The starting design was a helical minibinder of 69 residues, set against a HicB family antitoxin from a Pasteurellaceae type II toxin-antitoxin system. All structures and binding changes described here were predicted by a computational model, not observed in experiments.

Target sequence: MRYYPLKVWQEDNVYLAILADEDNWFGITQADSLEQLAEMADDLLITAVEMKFEFNQPIPDPTEINENQPFARMSTLITAKVLLHNEMIKQRITKAELARKMDLKPQEVQRLLKPRCNTKIDTLSHAFQVLGKRLNLNLE

Starting design: MEEEERIEPFKNRKRLNVILHKLFIQLLKSGDNSEEDLEELLSFIREYFPPGAARRLARQVRKLFKKLR

Co-folded model of the target and the binder:
Amino acid sequence: MRYYPLKVWQEDNVYLAILADEDNWFGITQADSLEQLAEMADDLLITAVEMKFEFNQPIPDPTEINENQPFARMSTLITAKVLLHNEMIKQRITKAELARKMDLKPQEVQRLLKPRCNTKIDTLSHAFQVLGKRLNLNLE
Amino acid sequence: MEEEERIEPFKNRKRLNVILHKLFIQLLKSGDNSEEDLEELLSFIREYFPPGAARRLARQVRKLFKKLR
Repeated sequence: MRYYPLKVWQEDNVYLAILADEDNWFGITQADSLEQLAEMADDLLITAVEMKFEFNQPIPDPTEINENQPFARMSTLITAKVLLHNEMIKQRITKAELARKMDLKPQEVQRLLKPRCNTKIDTLSHAFQVLGKRLNLNLE
Repeated sequence: MEEEERIEPFKNRKRLNVILHKLFIQLLKSGDNSEEDLEELLSFIREYFPPGAARRLARQVRKLFKKLR
């Protein structure tokens, strides 16, 4: 799971949010309450990740979250997909090559690299294994 | 009408995010039509977001458009 800092403000009776690292993220969202804004900001992050996946751009690490700073949440599943995406870029591994290494159909690898698609954890572990990486889980 | 609008604002705002990203993607893929696609995106931003938010988002668009092209 990852947490990405937000900038939040209010204008014309709506709450607005952007991802705080404005040099690396595109998008804005708004809501009528802070509760709704939190859900909208989480969705904004996922949408921005989808755009970066489409353009084969690495997903930046979260910047520091200051005291009382709001943040968007990236689920553990999407975090694992982000790590896989970034590792493939680093190793210059295509989706077609990953499919061959995993002995999977190309469509299965395409879904694996869609943030909003559900994926079994064992499939992600296998993807990391064929890239020479080990996926470890820790409880804090 | 007013009550329907209140019930749906969360869904409508998610659709705005999707449209916003689609227009930005269209701009990034533009060749000869990049000025038209930029103006379409900026017009959408001005129509659907408060003035301060619109200015900030327009600044993001210009900055990232230069960086990603």

The binder sat mainly on its second and fourth helices. From helix 2, L20, H21, F24, I25 and L28 covered a largely nonpolar surface formed by target F26, T47, M51 and F55. Helix 4 approached target F26 with L57, Q60, V61 and L64, while its R56 and K63 formed salt bridges with target E22 and D23. The loop before that helix lay near target E11, and helix 1 reached target Q30, D32 and M40. Each round mutated the baseline, meaning the best design up to that point.

Round 1 made L28→M in helix 2, and predicted binding stayed about the same. Methionine rested against target F55 as leucine had, suggesting that either nonpolar chain could cover the ring. The mutation was not kept.

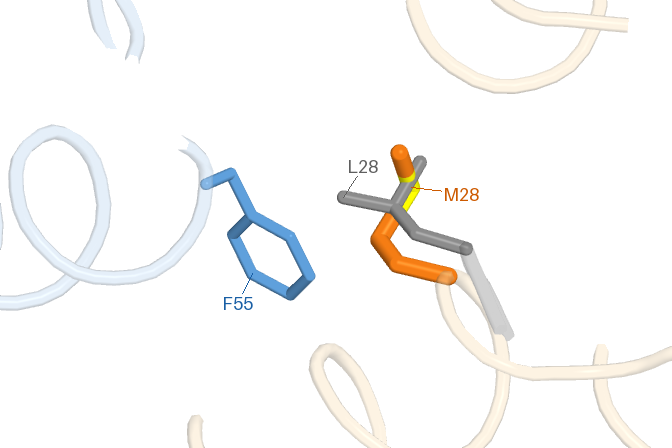
L28→M beside target F55, with the old side chain in gray, the new one in orange and target residues in blue. Only one of the repeated predictions is pictured each time, with dashes for its possible hydrogen bonds; the text counts only contacts that most of the models share.

Round 2 tried R56→F in helix 4, which scored level with the baseline and was set aside. Arginine had touched target W9 and I18 and paired with target E22, but also sat near the like charge of target K7. Phenylalanine contacted target I18 and E22, so losing the salt bridge may have been offset by removing the repulsion.

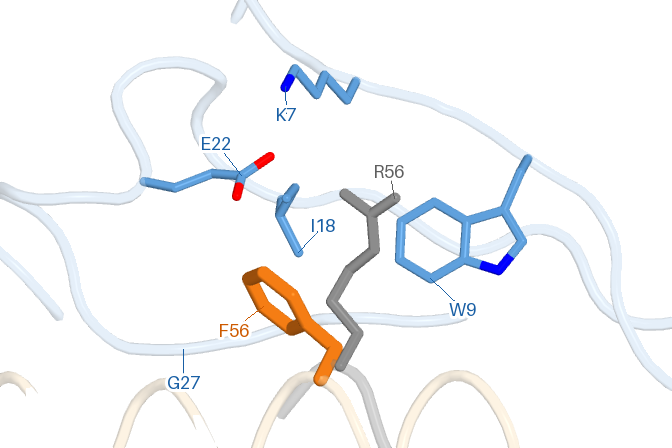
R56→F with target K7, W9, I18 and E22.

With R13→H in round 3, computed binding was essentially unchanged. This helix 1 position kept its hydrogen bond to target Q30, exchanged a salt bridge with target D32 for a hydrogen bond, and touched target A31 in place of M40. One polar arrangement apparently substituted for another, and R13 stayed.

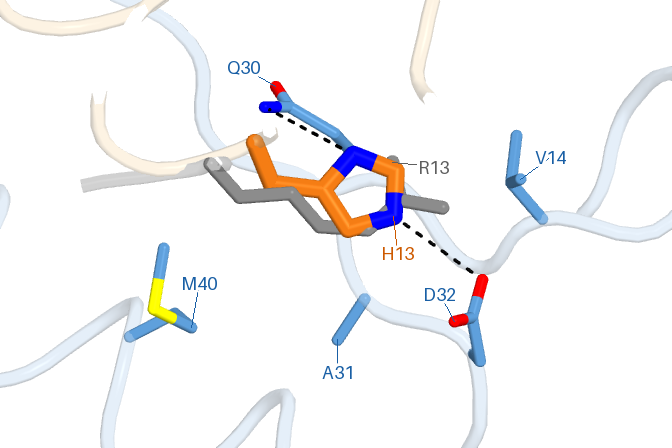
R13→H with target Q30, A31, D32 and M40.

Round 4 introduced L64→E in helix 4, and the design was predicted to bind more tightly. Leucine had leaned on target F26, whereas glutamate had no steady partner. Elsewhere, binder N17 gained a hydrogen bond to target D43, while binder R56, K67 and L68 shifted or lost contacts. Those changes do not clearly explain the gain. E64 entered the baseline.

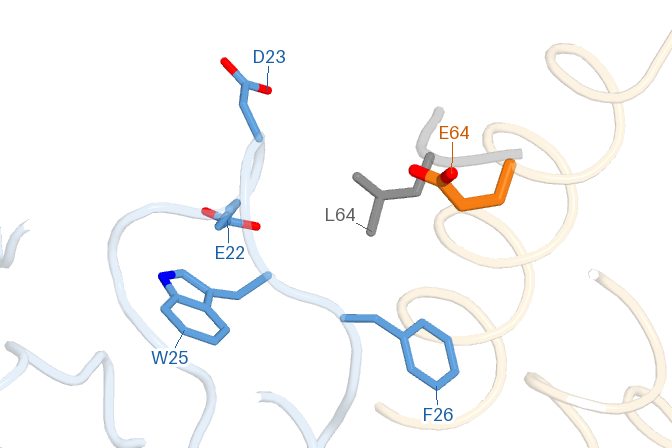
L64→E with target E22, D23, W25 and F26.

In round 5, P50→S, in the loop before helix 4, scored below the baseline and was dropped. Proline had lain against target E11 and V14, while serine made a backbone hydrogen bond to target Q30. Binder G52 and A53 lost their backbone bonds to target E11, so a shift at the start of helix 4 may have been the cost.

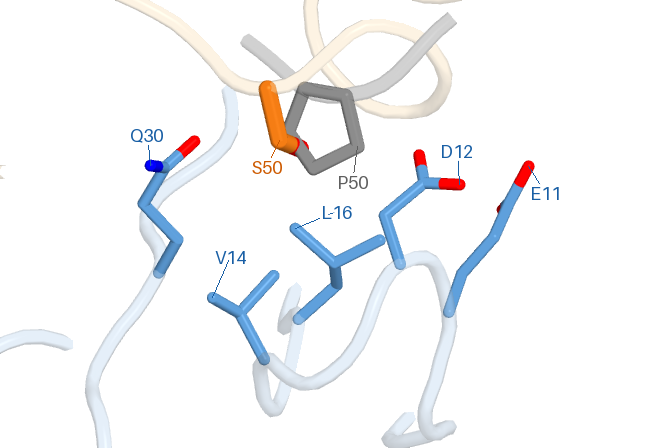
P50→S with target E11, D12, V14, L16 and Q30.

Predicted binding was weaker after Q60→G in round 6, so Q60 remained. Glutamine had covered target F26 and hydrogen-bonded to the backbone of target G27, but glycine only grazed the ring. Binder L20 and H21 also lost contact with target F26. Removing the side chain probably loosened this cluster, and glycine may also have destabilized helix 4.

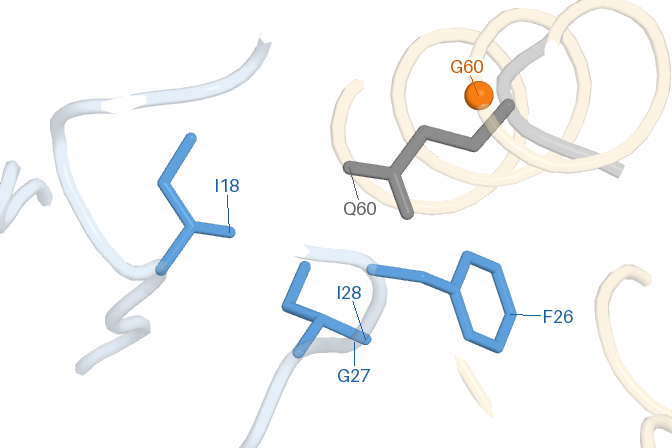
Q60→G with target I18, F26, G27 and I28.

Round 7 combined V18→R and L20→V in helix 2, and computed binding went up. Neither residue at position 18 had a steady target contact at this stage. The smaller V20 still reached target F26, and binder Q60 settled against target G27. Both mutations were carried forward, although their contributions could not be separated.

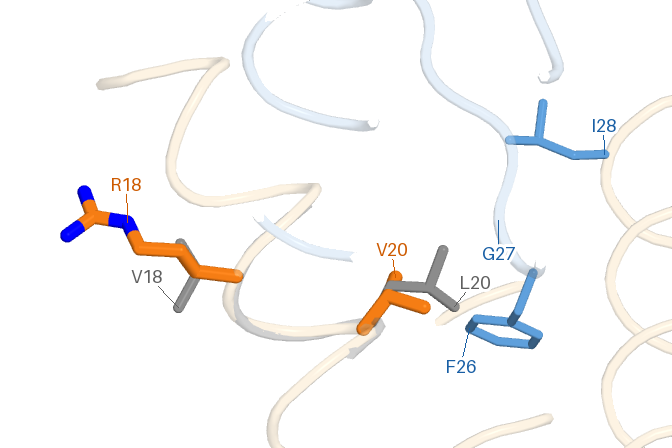
V18→R and L20→V with target F26, G27 and I28.

Round 8 paired L28→Q with A53→L and scored far below the baseline. The binder could not be placed reliably, leaving no new contacts to interpret. L28 had met target F55, and A53, in helix 4, had sat against target L16 with its backbone bonded to target E11. Added polarity at the first site or crowding at the second could have been responsible. Both mutations were discarded.

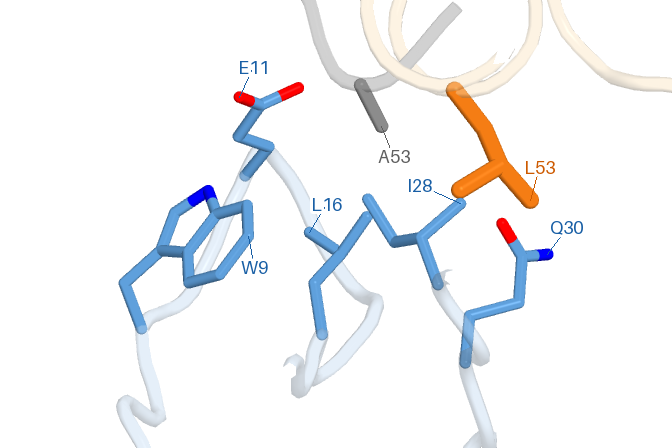
A53→L with target W9, E11, L16, I28 and Q30.

L68→I in round 9 made no appreciable difference to predicted binding and was not adopted. Near the end of helix 4, leucine had only brushed target Q57, and isoleucine found no lasting contact, so there was probably little to lose.

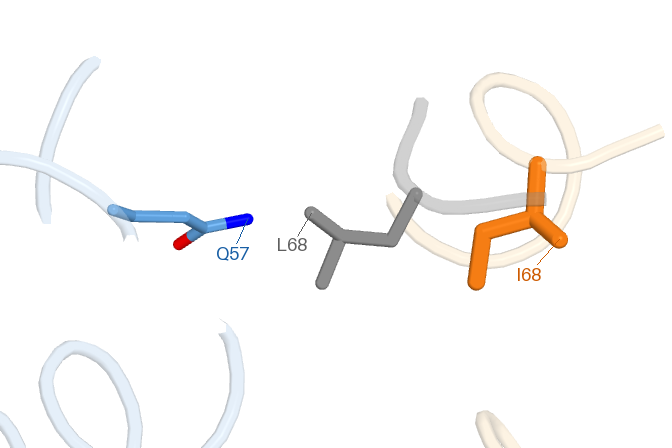
L68→I with target Q57.

Round 10 made H21→V in helix 2, and predicted binding was stronger. Histidine had contacted target T47 and M51 and hydrogen-bonded to their backbone. Valine gave up those bonds but touched both residues and target F26 as well, suggesting that a compact nonpolar group suited this patch better. Binder N17 also moved its hydrogen bond from target T29 to the backbone of target I28. V21 joined the baseline.

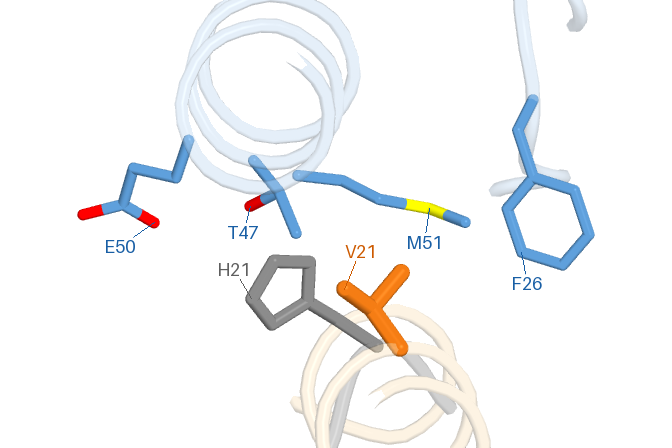
H21→V with target F26, T47, E50 and M51.

In round 11, L68→H scored about the same as the baseline. Leucine by then rested on target F55, and histidine did likewise, consistent with a tolerant position at the edge of the interface. L68 was retained.

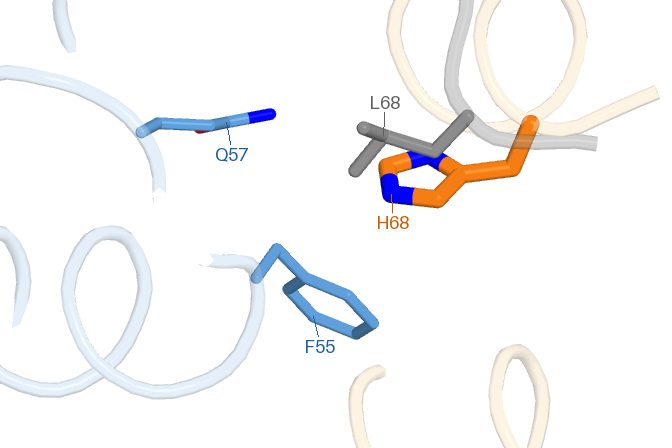
L68→H with target F55 and Q57.

Round 12 placed F10→P in helix 1, and computed binding held steady. F10 no longer had its original contact with target M40, and proline made no steady contact either. Binder R56 lost touch with target I18 at no evident cost. The baseline did not change.

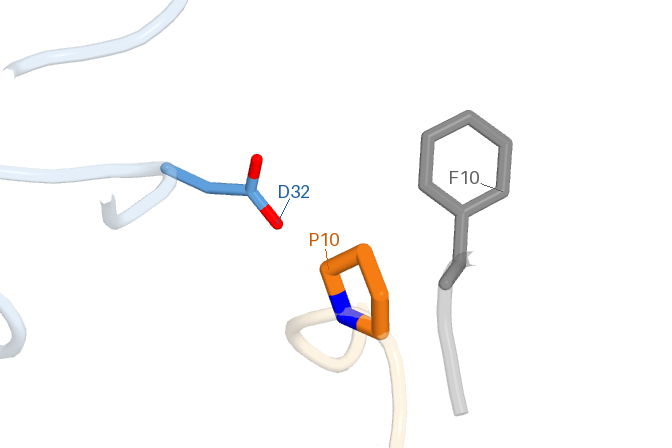
F10→P with target D32.

Round 13 tested P50→Q, which left predicted binding about where it was and was not kept. Proline had been touching target E11 and L16. Glutamine met target E11 and V14 and made a backbone hydrogen bond to target Q30. Unlike serine, it preserved the neighboring backbone bonds to target E11, which may have mattered more than proline itself.

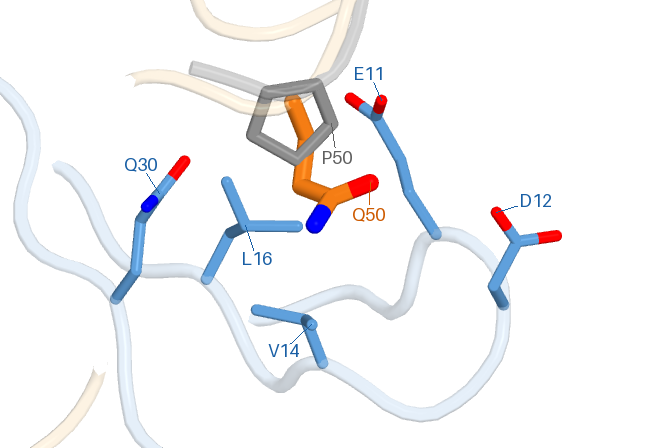
P50→Q with target E11, V14, L16 and Q30.

With F24→Y in round 14, the design was predicted to bind far more weakly, and F24 stayed. Both rings contacted target F26 and M51, although binder N17 lost its hold on target I28 and binder K14 left target M40. Burying a hydroxyl in nonpolar surroundings is a plausible penalty, but the contacts alone do not account for so large a drop.

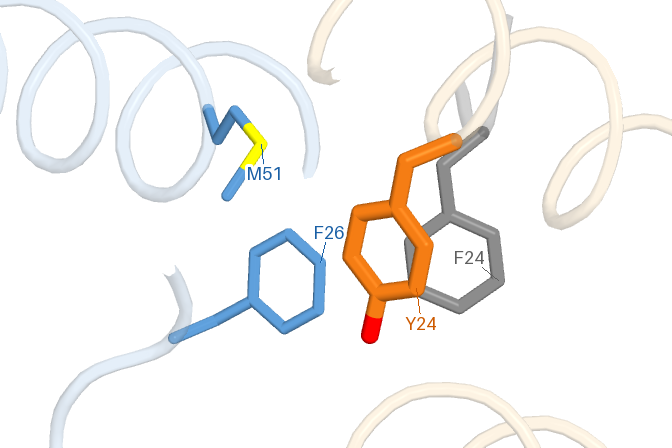
F24→Y with target F26 and M51.

Round 15 shortened a helix 2 side chain with I25→V and scored on a par with the baseline. Isoleucine had spanned target M51, E54 and F55, while valine reached only the last of these. The extra reach seemed dispensable, but with nothing gained, I25 remained.

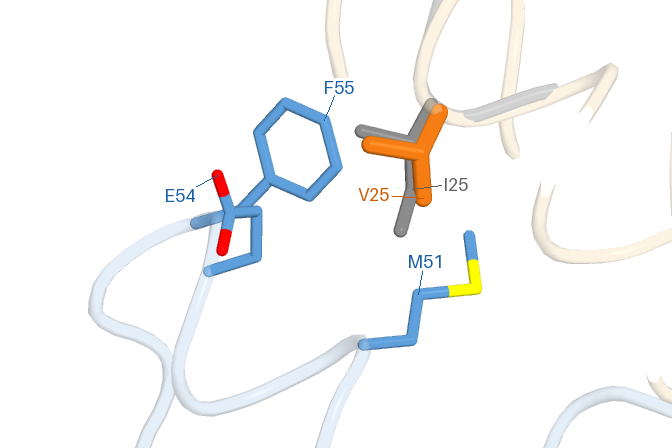
I25→V with target M51, E54 and F55.

Round 16 joined K14→A, in the loop before helix 2, with N17→L, and computed binding went down. Alanine kept lysine's contact with target M40. Leucine met target G27, L44 and T47 but could not replace asparagine's hydrogen bond to the backbone of target I28. Binder V20 and I25 also came away from target F26 and M51, respectively. Neither mutation was kept.

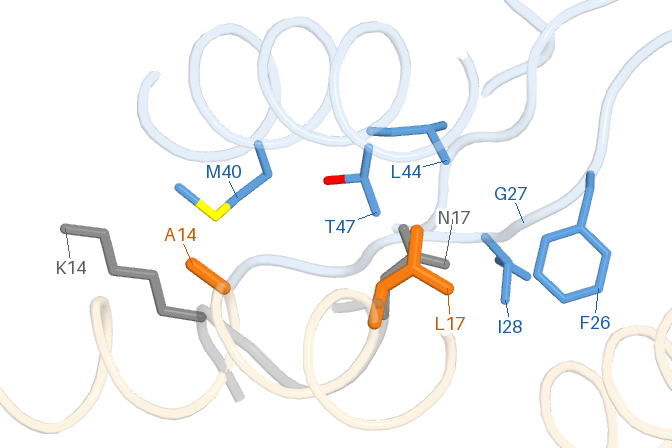
K14→A and N17→L with target G27, I28, M40, L44 and T47.

In round 17, E8→L with N17→L scored below the baseline and was dropped. Position 8, in helix 1, had no steady target contact before or after. L17 again traded the bond to target I28 for contacts with target G27, L44 and T47, and binder V20 and I25 lost the same contacts as before.

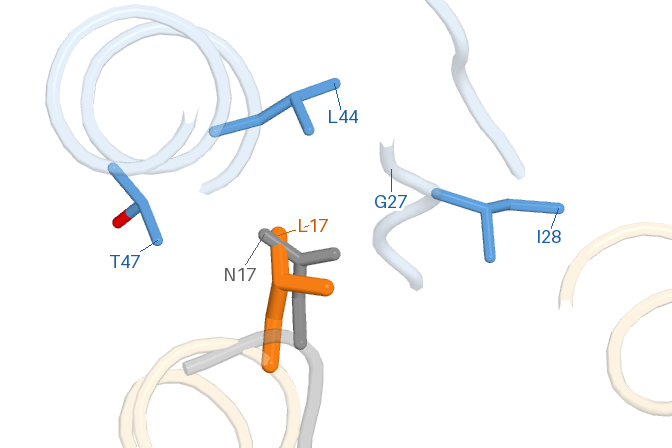
N17→L with target G27, I28, L44 and T47.

Round 18 coupled N17→L with K67→Y in helix 4, and predicted binding was weaker, so the pair was set aside. Both residues at position 67 merely skimmed target Q57. L17 lay against target L44 and T47, and the losses at binder V20 and I25 recurred. N17→L was the likely common cause across these pairs, though it was never tested alone.

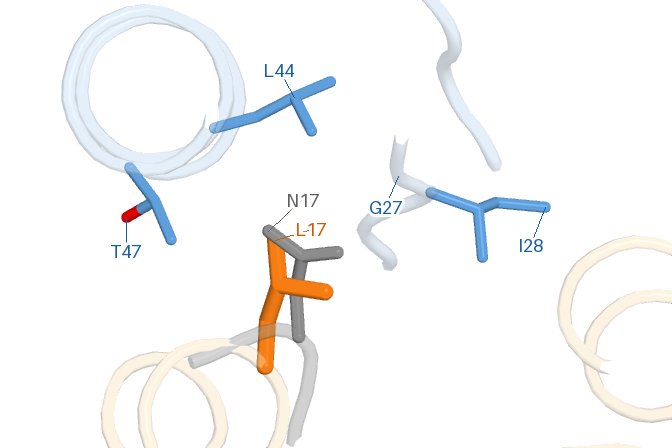
N17→L shown among target G27, I28, L44 and T47.

Round 19 made R18→M, with no clear change in computed binding. In this baseline, arginine formed a salt bridge with target D43 but lay near the positive charge of target R116. Methionine made only glancing contact with those residues and target T47. Attraction and repulsion may have roughly cancelled, and R18 stayed.

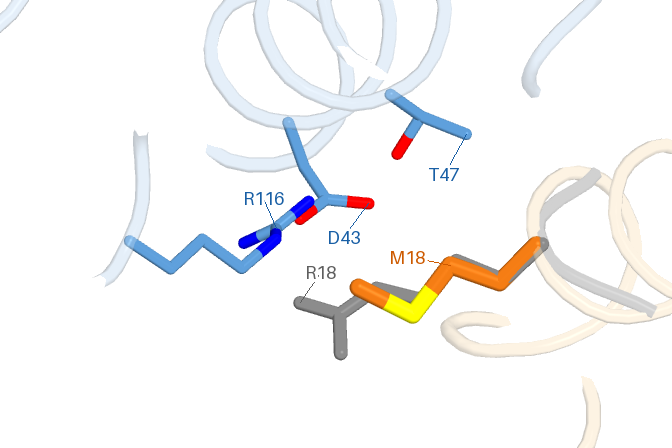
R18→M with target D43, T47 and R116.

The best design was the baseline established in round 10, carrying V18→R, L20→V, H21→V and L64→E. It was predicted to bind far more tightly than the starting design, and its interface was modelled with confidence.

Final design: MEEEERIEPFKNRKRLNRIVVKLFIQLLKSGDNSEEDLEELLSFIREYFPPGAARRLARQVRKEFKKLR

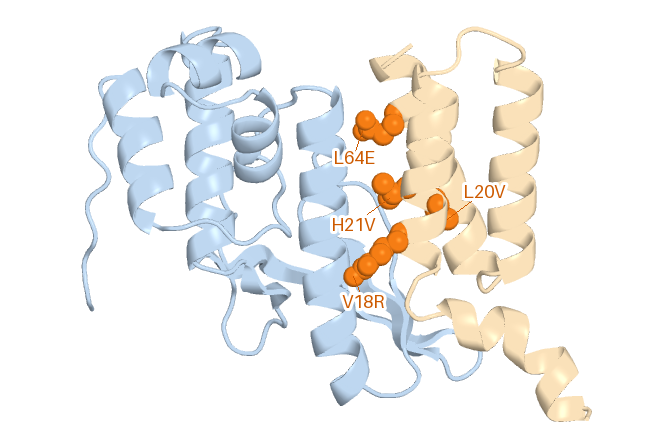
The whole final complex, with the target in pale blue, the binder in pale orange and side chains that differ from the start as orange spheres.

Against this target, the predictions favored nonpolar cover over target F26, M51 and F55. The binder supplied it with compact valines at 20 and 21, phenylalanine at 24, and aliphatic side chains at 25 and 28, where conservative replacements were tolerated. Binder L57 and V61 completed the cluster around target F26 but were never varied. Around that core, the predictions favored hydrogen bonds involving backbone atoms: amide side chains at binder 17 and 60 reaching the main chain of target I28 and G27, and the main chain of binder G52 and A53 meeting target E11.

Glutamate was preferred to leucine at binder 64, despite having no steady partner. The salt bridges from binder 13, 18 and 56 could each be exchanged for other contacts at little predicted cost, and positions 10 and 68 accepted the mutations tried. The predictions argued against tyrosine at 24, glycine at 60, serine at 50, the combination of glutamine at 28 with leucine at 53, and probably leucine at 17.